Scientist: The target is a nucleotidyltransferase domain-containing protein from Enterococcus, or possibly one domain of it: MKSDILMGIEKNLFLFSYFDNVYLFGSFLESERNFRDIDILLLYSAFSREIPTAVIEIRQALEGQFRYPIDITALSFEEEKNIGFLLRINNNYLKIK

The starting design is an 88-residue minibinder: MRRRKIIRELIALFYFAVEQARPFARPAGLYRVFVRAARRVLRALVRRVAAAGDDVDDDDEDDVFERQKNFYKAYRRLALRAWLRRRR

Co-folded model of the target and the binder:
């Protein structure tokens, strides 16, 4: 199940072209079998008009492929630096891109 | 047509801002204030684009998106602050 989801995300890497970094985190990583959703962090360098549309497309594609809700957090690198998102999840993440 | 594309992009930005604020929807009253304010801005900008018709130029398009982006930044700042105050 987890390996199928990871393989499915890797086959869809083209969806993330507007984002420089992609991380999985949350219950998907913390639990082998009892996760309720898939948490994704997307990092971009500068906001553009394409970012909102790209997020919608990613969520729709991955929710259509998997039977789990896809919970996306999209931050610029500057925003992530300012709030310390990766530090607050205790560096418990898997970097896909 | 250009105005339809602009309106579709304004709507996408609105839903992006609302969805990015949803995990921070406690207390629910602050979230509803966000959504109402964002909807009002969206409605005003959509009306402006619709009234311009095919006469929307690059400067008008840039201004519309800058105004919407500034609202997004305001909501995002509040959503991120609320997230920072919560413990996981």
């Amino acid at each position: 199940m987890k390996s199928d989801i990871l393989m499915g995300i890797e086959k869809n890497l083209f969806l993330f072209s507007y984002f420089d970094n992609v991380y999985l985190f949350g219950s998907f990583l913390e639990s082998e079998r009892n996760f309720r959703d898939i948490d994704i962090l997307l990092l971009y360098s500068a906001f553009s008009r394409e970012i909102p549309t790209a997020v919608i497309e990613i969520r729709q594609a991955l929710e259509g492929q998997f039977r789990y809700p896809i919970d996306i957090t999209a931050l610029s690198f500057e925003e992530e630096k300012n709030i310390g998102f990766l530090l607050r999840i205790n560096n418990n993440y898997l970097k896909i891109k | 047509m250009r105005r339809r594309k602009i309106i579709r992009e304004l709507i996408a930005l609105f839903y992006f801002a609302v969805e990015q604020a949803r995990p921070f929807a406690r207390p629910a009253g602050l979230y509803r204030v966000f959504v109402r304010a964002a909807r009002r801005v969206l409605r005003a900008l959509v009306r402006r684009v619709a009234a311009a018709g095919d006469d929307v130029d690059d400067d008008d398009e840039d201004d519309v998106f800058e105004r919407q982006k500034n609202f997004y930044k305001a909501y995002r700042r509040l959503a991120l602050r609320a997230w920072l105050r919560r413990r996981r």

How does it sit?

Colleague: Its first and third helices form the interface. The first covers the target's Ile51, Pro52 and Val55 and hydrogen-bonds to a strand at Ile72 and Ala74. The third reaches the target's Phe47, Arg49, Glu79 and Ile83. All structures and binding effects here come from evaluating computer models, not from measurement.

Scientist: The binder's Arg76 hydrogen-bonds to the backbone of target Ala74 and forms a salt bridge with Glu79. Might the Arg76Trp variant be expected to bind more poorly?

Colleague: Yes, poorer binding is expected, with no reliable placement on the target. Tryptophan cannot supply the salt bridge, which probably helps anchor this helix.

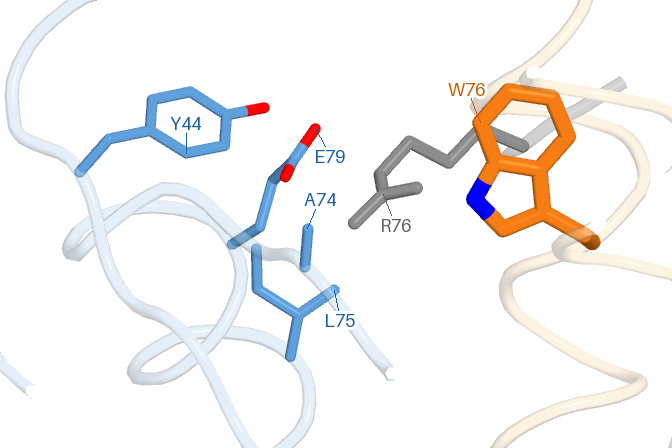
Arg76Trp near target Ala74 and Glu79, with the old side chain gray, the new one orange and target residues blue. The close-ups each come from a single predicted structure, whose polar contacts are dashed; the text follows the consensus of the predictions, so the two can differ.

Scientist: Binder Ala12 grazes target Pro52, Thr53 and Ile56, Gln20 hydrogen-bonds to the target strand, and Lys69 rests on target Phe47. How is binding affected by Ala12Tyr/Gln20Leu/Lys69Ile?

Colleague: Negatively, in the prediction, and the binder's position becomes uncertain. Tyrosine may crowd the target helix, and leucine cannot make glutamine's hydrogen bonds, but the effects can't be separated.

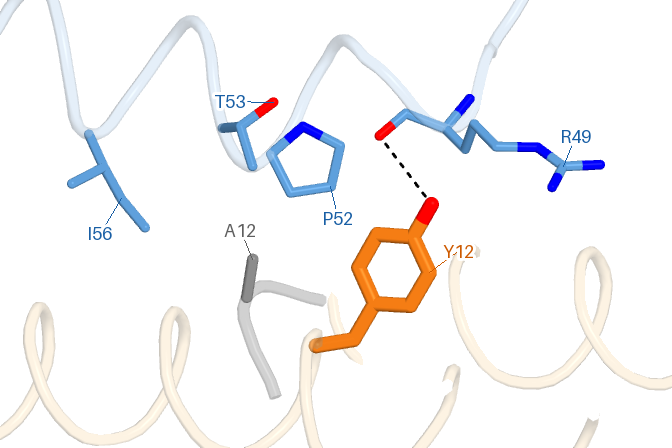
Ala12Tyr beside target Pro52, Thr53 and Ile56.

Scientist: The binder's Arg86 has no consistent target contact. Say whether Arg86Lys raises binding.

Colleague: It doesn't; predicted binding is about flat. Lysine keeps the charge and likewise finds no steady partner. The starting design remains our baseline, the best so far.

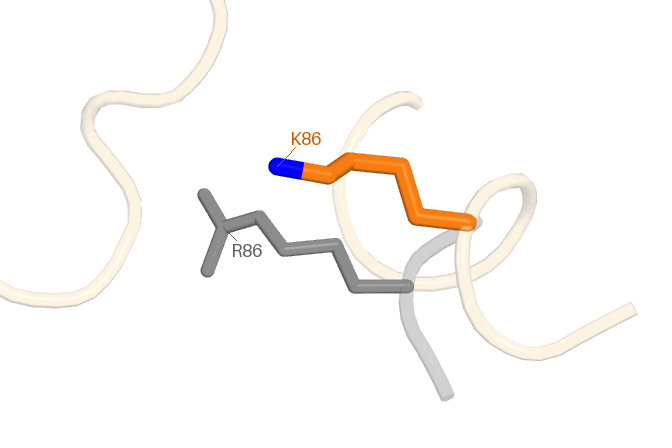
Arg86Lys, with no target residue close enough to draw.

Scientist: Binder Phe65 lies against target Arg49. How would you characterise the impact of Phe65Ile on the bound state?

Colleague: It is predicted to be destabilised, with no dependable binding arrangement. A flat aromatic ring probably supports arginine better than a short, branched side chain does.

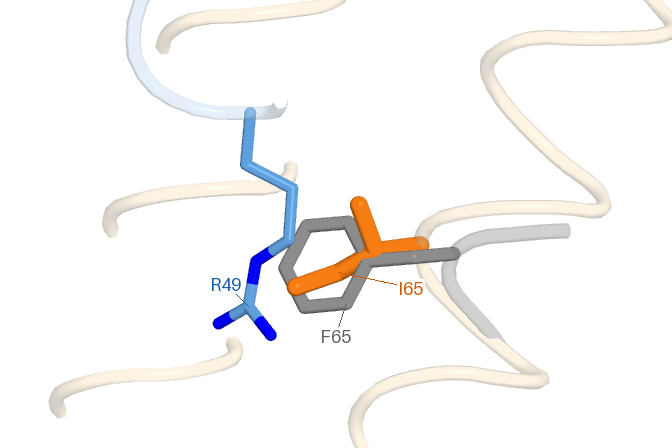
Phe65Ile near target Arg49.

Scientist: Binder Phe16 covers target Ile51, Pro52, Val55 and Ala74. After Phe16Gln, does binding go down?

Colleague: Yes, predicted binding falls, and no clear pose emerges. That patch is hydrophobic, and glutamine likely lacks both the shape and the nonpolar surface to cover it.

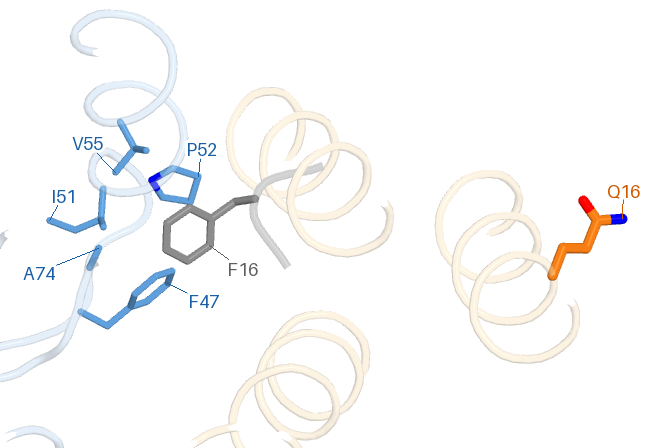
Phe16Gln among target Phe47, Ile51, Pro52, Val55 and Ala74.

Scientist: Binder Glu19 only brushes target Arg59. Might Glu19Asp be expected to bind more poorly?

Colleague: No; it should bind far better, and it becomes the baseline. Asp19 forms a salt bridge with Arg59, so the shorter side chain seems to position the same charge better. Binder Gln20 also gains packing on target Ala74. At target Arg88, binder Trp83 gains a backbone hydrogen bond while Leu84 loses its packing.

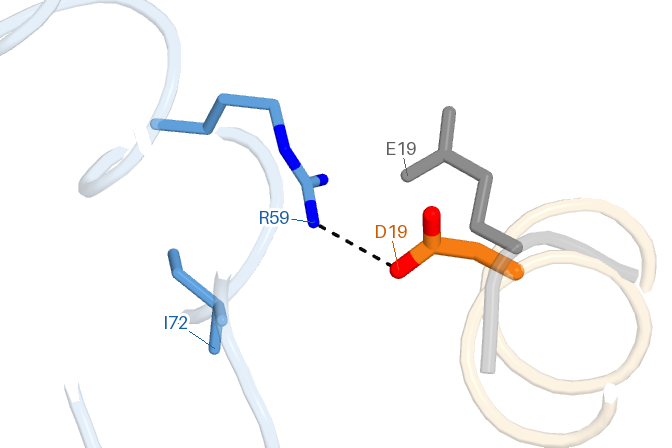
Glu19Asp with target Arg59 and Ile72.

Scientist: Binder Ala12 skims the target helix, Phe16 covers the hydrophobic patch, including Phe47, and Gln20 holds the strand. What does Ala12Trp/Phe16Met/Gln20Met do to binding?

Colleague: The predicted effect is strongly negative, leaving no trustworthy pose. Added bulk at 12, the missing ring at 16 and lost hydrogen bonding at 20 could each contribute.

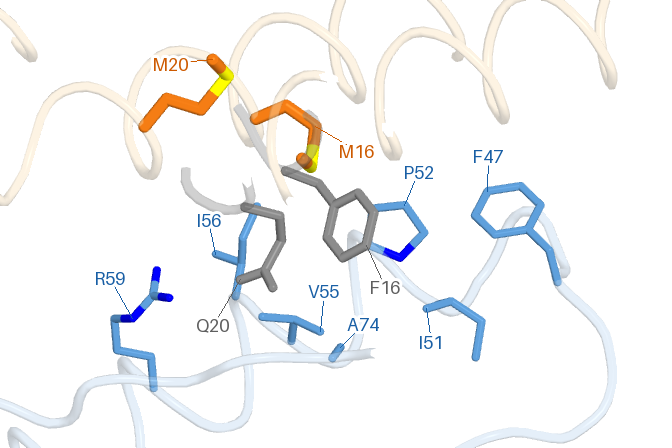
Phe16Met and Gln20Met near target Ile51, Pro52, Val55 and Ala74.

Scientist: Binder Asp19 pairs with target Arg59, Gln20 bonds to the strand, and Trp83 contacts target Ile83, Phe85 and Arg88. Say whether Asp19Asn/Gln20Met/Trp83Tyr raises binding.

Colleague: It doesn't; it sharply lowers predicted binding, and the placement is unresolved. The variant removes a charge, replaces a hydrogen-bonding amide and shrinks an aromatic ring, so no single change can be blamed.

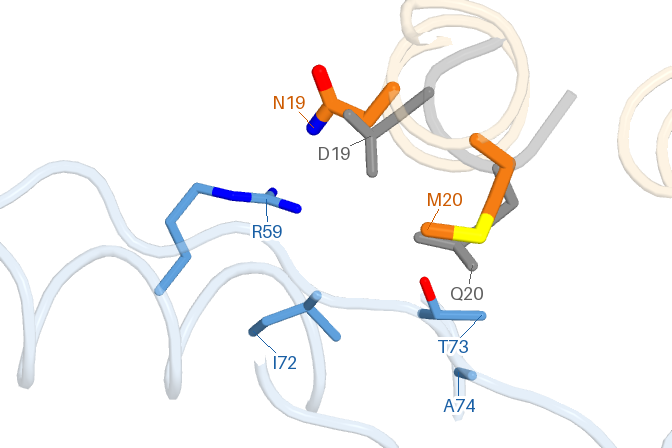
Asp19Asn and Gln20Met near target Arg59, Ile72, Thr73 and Ala74.

Scientist: Take binder Ala12 alone, with its light contact on target Pro52, Thr53 and Ile56. How would you describe the bound state after Ala12Pro?

Colleague: Greatly destabilised in the model, with no settled pose. Proline lacks the backbone hydrogen a helix needs, so it may distort the helix carrying Phe16, Asp19 and Gln20.

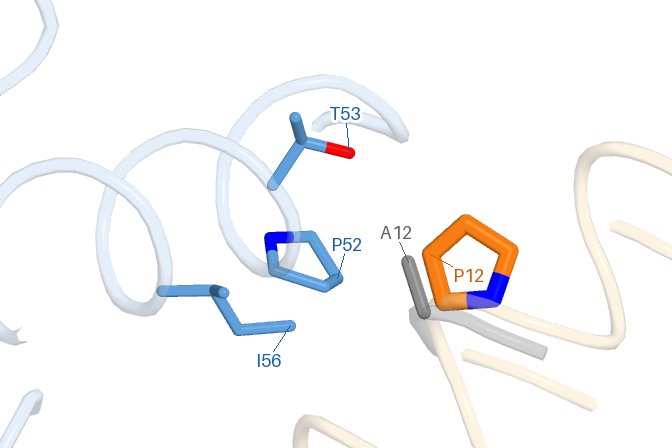
Ala12Pro facing target Pro52, Thr53 and Ile56.

Scientist: Binder Lys69 touches target Phe47, Arg76 engages Ala74 and Glu79, and Leu84 meets Ile83, with a backbone hydrogen bond to Arg88. Does binding drop after Lys69Arg/Arg76Gln/Leu84Glu?

Colleague: Yes, it is predicted to drop steeply, and the binder can't be reliably placed. Losing the charge at 76 fits the earlier tryptophan result, but glutamate beside the target's hydrophobic Ile83, or arginine at 69, could also matter.

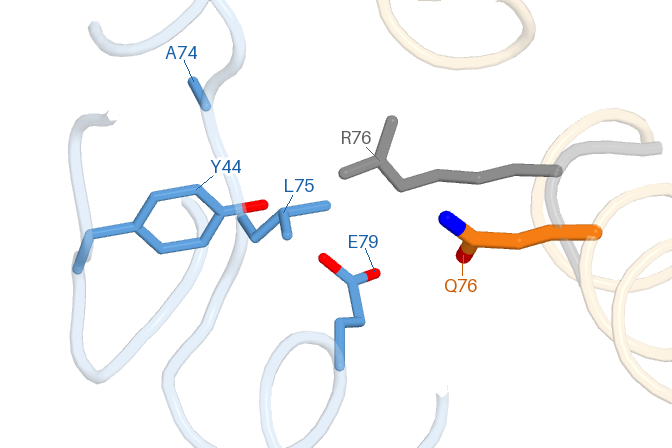
Arg76Gln near target Ala74, Leu75 and Glu79.

Scientist: Binder Leu80 sits against target Glu79 and Ile83. Would you expect Leu80Phe to bind more poorly?

Colleague: No; binding should be similar. The ring keeps both contacts and reaches target Leu75, but binder Phe24 loses Leu75, and Trp83 and Leu84 lose their backbone hydrogen bonds to target Arg88. Gains and losses may cancel. The baseline keeps leucine.

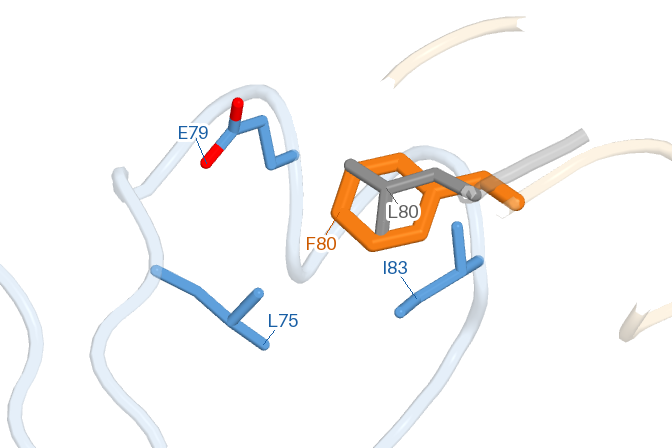
Leu80Phe with target Leu75, Glu79 and Ile83.

Scientist: Binder Phe16 spans target Phe47, Ile51, Pro52, Val55 and Ala74. How does binding respond to Phe16Ile?

Colleague: Very negatively, by prediction, with no convincing pose. Since glutamine and isoleucine both fare worse, hydrophobicity alone seems insufficient; the ring's breadth probably matters.

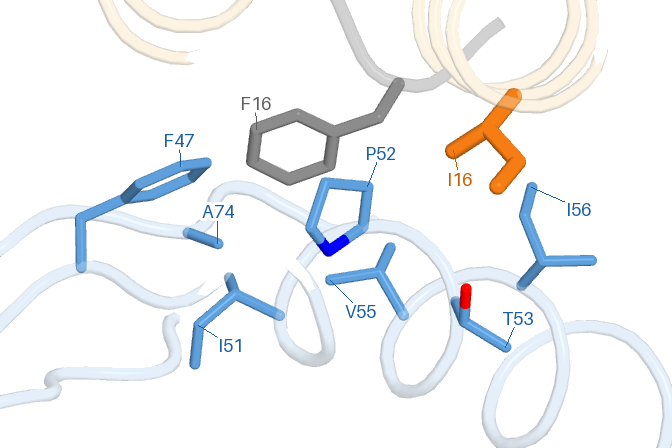
Phe16Ile among target Phe47, Ile51, Pro52 and Val55.

Scientist: Binder Leu13 nestles against target Phe47 and Pro52. Tell me whether Leu13Phe raises binding.

Colleague: It does in the prediction, and it is carried into the baseline. Phe13 keeps the same partners, perhaps offering their rings a broader surface, and binder Tyr72 now meets Phe47 too. That apparently outweighs binder Phe16 losing target Ala74, and Trp83 losing Phe85 and its hydrogen bond to Arg88.

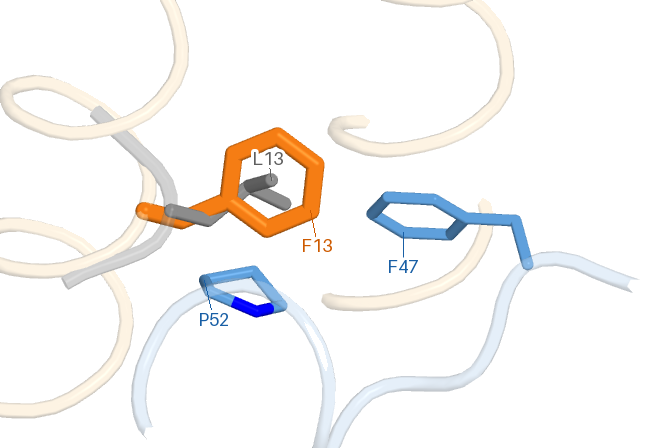
Leu13Phe against target Phe47 and Pro52.

Scientist: Val33, in the binder's second helix, makes no lasting target contact. What is the impact of Val33Ala on the bound state?

Colleague: It is predicted to be essentially unaltered, so the baseline stands. Alanine also stays clear of the target. The salt bridge from binder Glu9 to target Arg49 disappears, with little apparent cost.

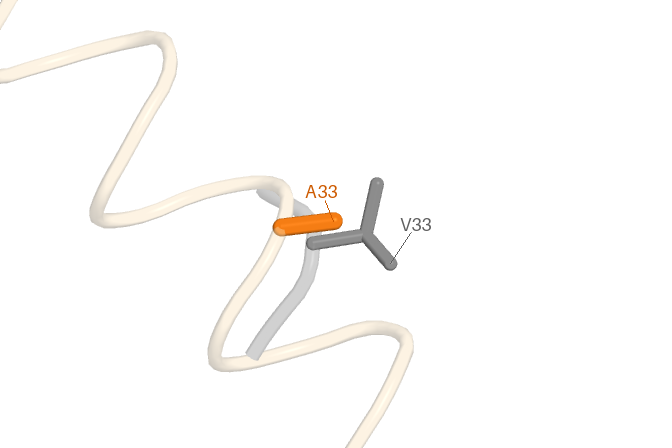
Val33Ala, with no target residue near enough to show.

Scientist: Binder Tyr72 leans on target Phe47. Does binding go down with Tyr72Asp?

Colleague: Yes, a large fall is predicted, and the pose becomes uncertain. A short, charged side chain is probably a poor replacement for a ring beside that nonpolar surface.

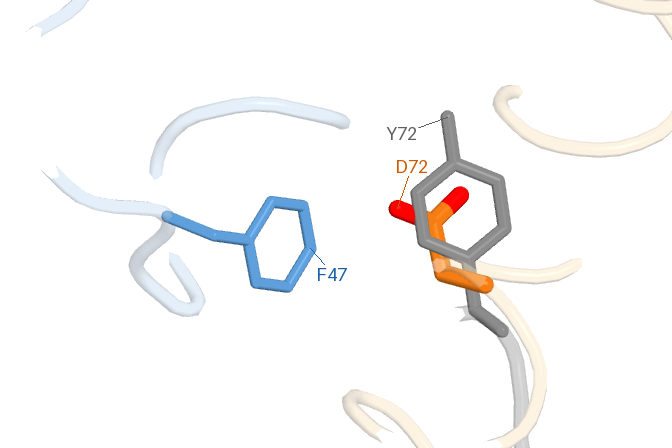
Tyr72Asp beside target Phe47.

Scientist: Binder Tyr15 and Glu66 have no steady target contacts, while Lys69 rests on target Phe47. Might Tyr15Glu/Glu66Ala/Lys69Gly be expected to bind more poorly?

Colleague: No; it should bind much better, and all three changes enter the baseline. Glu15 grazes target Ile56, Ala66 has no steady partner, and Gly69 only skims Phe47. Binder Gln68 now packs on Phe47, and Leu80 takes over from Phe24 at target Leu75. Removing lysine might let the helix settle differently, but the contacts don't readily explain so large a gain, and no change can be credited alone.

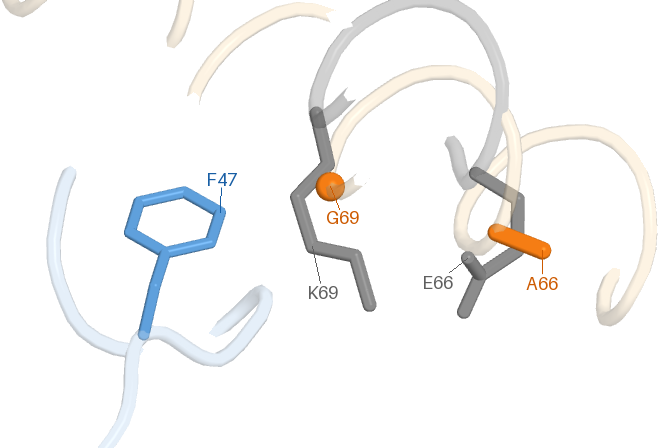
Glu66Ala and Lys69Gly near target Phe47.

Scientist: Binder Lys73 has no regular contact with the target. How is binding affected by Lys73Leu?

Colleague: Negatively, the model suggests. Leucine only brushes target Phe47. Binder Gln68 loses Phe47 and Leu80 loses target Leu75, while Phe24 picks up Leu75 and Phe85. This may reflect a less favorable seating of the third helix.

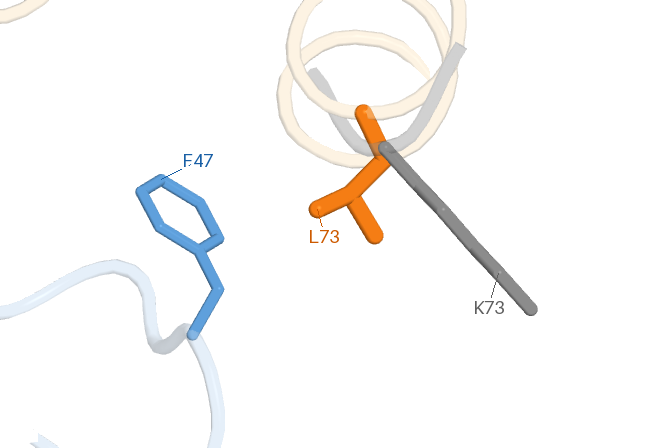
Lys73Leu near target Phe47.

Scientist: Binder Leu84 lies on target Ile83. Say whether Leu84Ala raises binding.

Colleague: It doesn't; it lowers predicted binding. Alanine still touches Ile83, and binder Phe24 gains target Phe85, but a methyl group probably buries less hydrophobic surface than leucine.

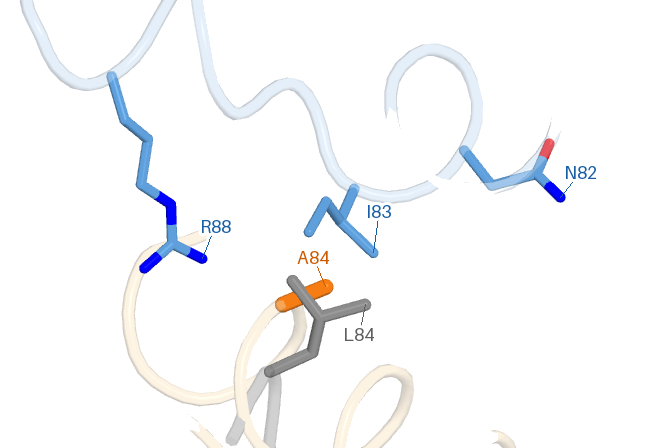
Leu84Ala near target Asn82, Ile83 and Arg88.

Scientist: Which design comes out best overall?

Colleague: The one carrying Leu13Phe/Tyr15Glu/Glu19Asp/Glu66Ala/Lys69Gly. It has a confidently modelled interface and is predicted to bind far better than the start: MRRRKIIRELIAFFEFAVDQARPFARPAGLYRVFVRAARRVLRALVRRVAAAGDDVDDDDEDDVFARQGNFYKAYRRLALRAWLRRRR

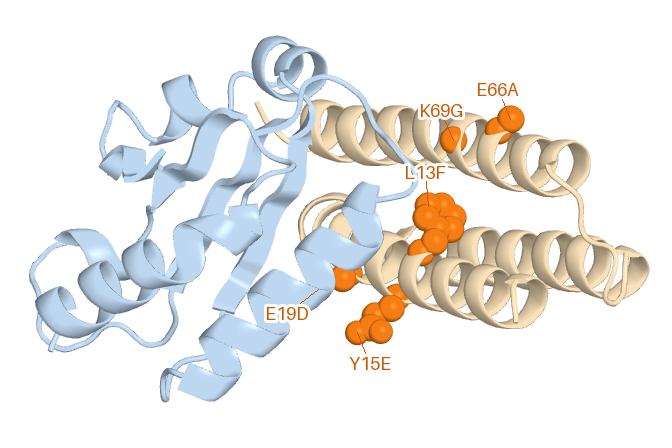
The final complex, with the target pale blue, the binder pale orange and side chains differing from the start as orange spheres.

Scientist: So what does this target want from a binder?

Colleague: The predictions favor aromatic rings at binder positions 13, 16 and 72, covering the target's Phe47 and neighboring Ile51, Pro52 and Val55. They favor matched charges around that patch: aspartate at 19 for target Arg59, and arginine at 76 for Glu79. Target Arg49 is met by binder Phe65 and Glu61, with Glu9 seemingly less important. Binder Gln20 hydrogen-bonds to the target strand and looks worth keeping, though it is only ever changed alongside other residues. Target Ile83 suits substantial hydrophobic partners: leucine or phenylalanine at binder position 80, tryptophan at 83 and leucine at 84. The models also favor Glu15, Ala66 and Gly69 as a set.

They argue against giving up the rings at 16, 65 or 72, removing the charge at 76, shrinking Leu84, or putting leucine at 73. At 12, avoid proline and be wary of bulky rings, which appear only in combined variants predicted to bind worse.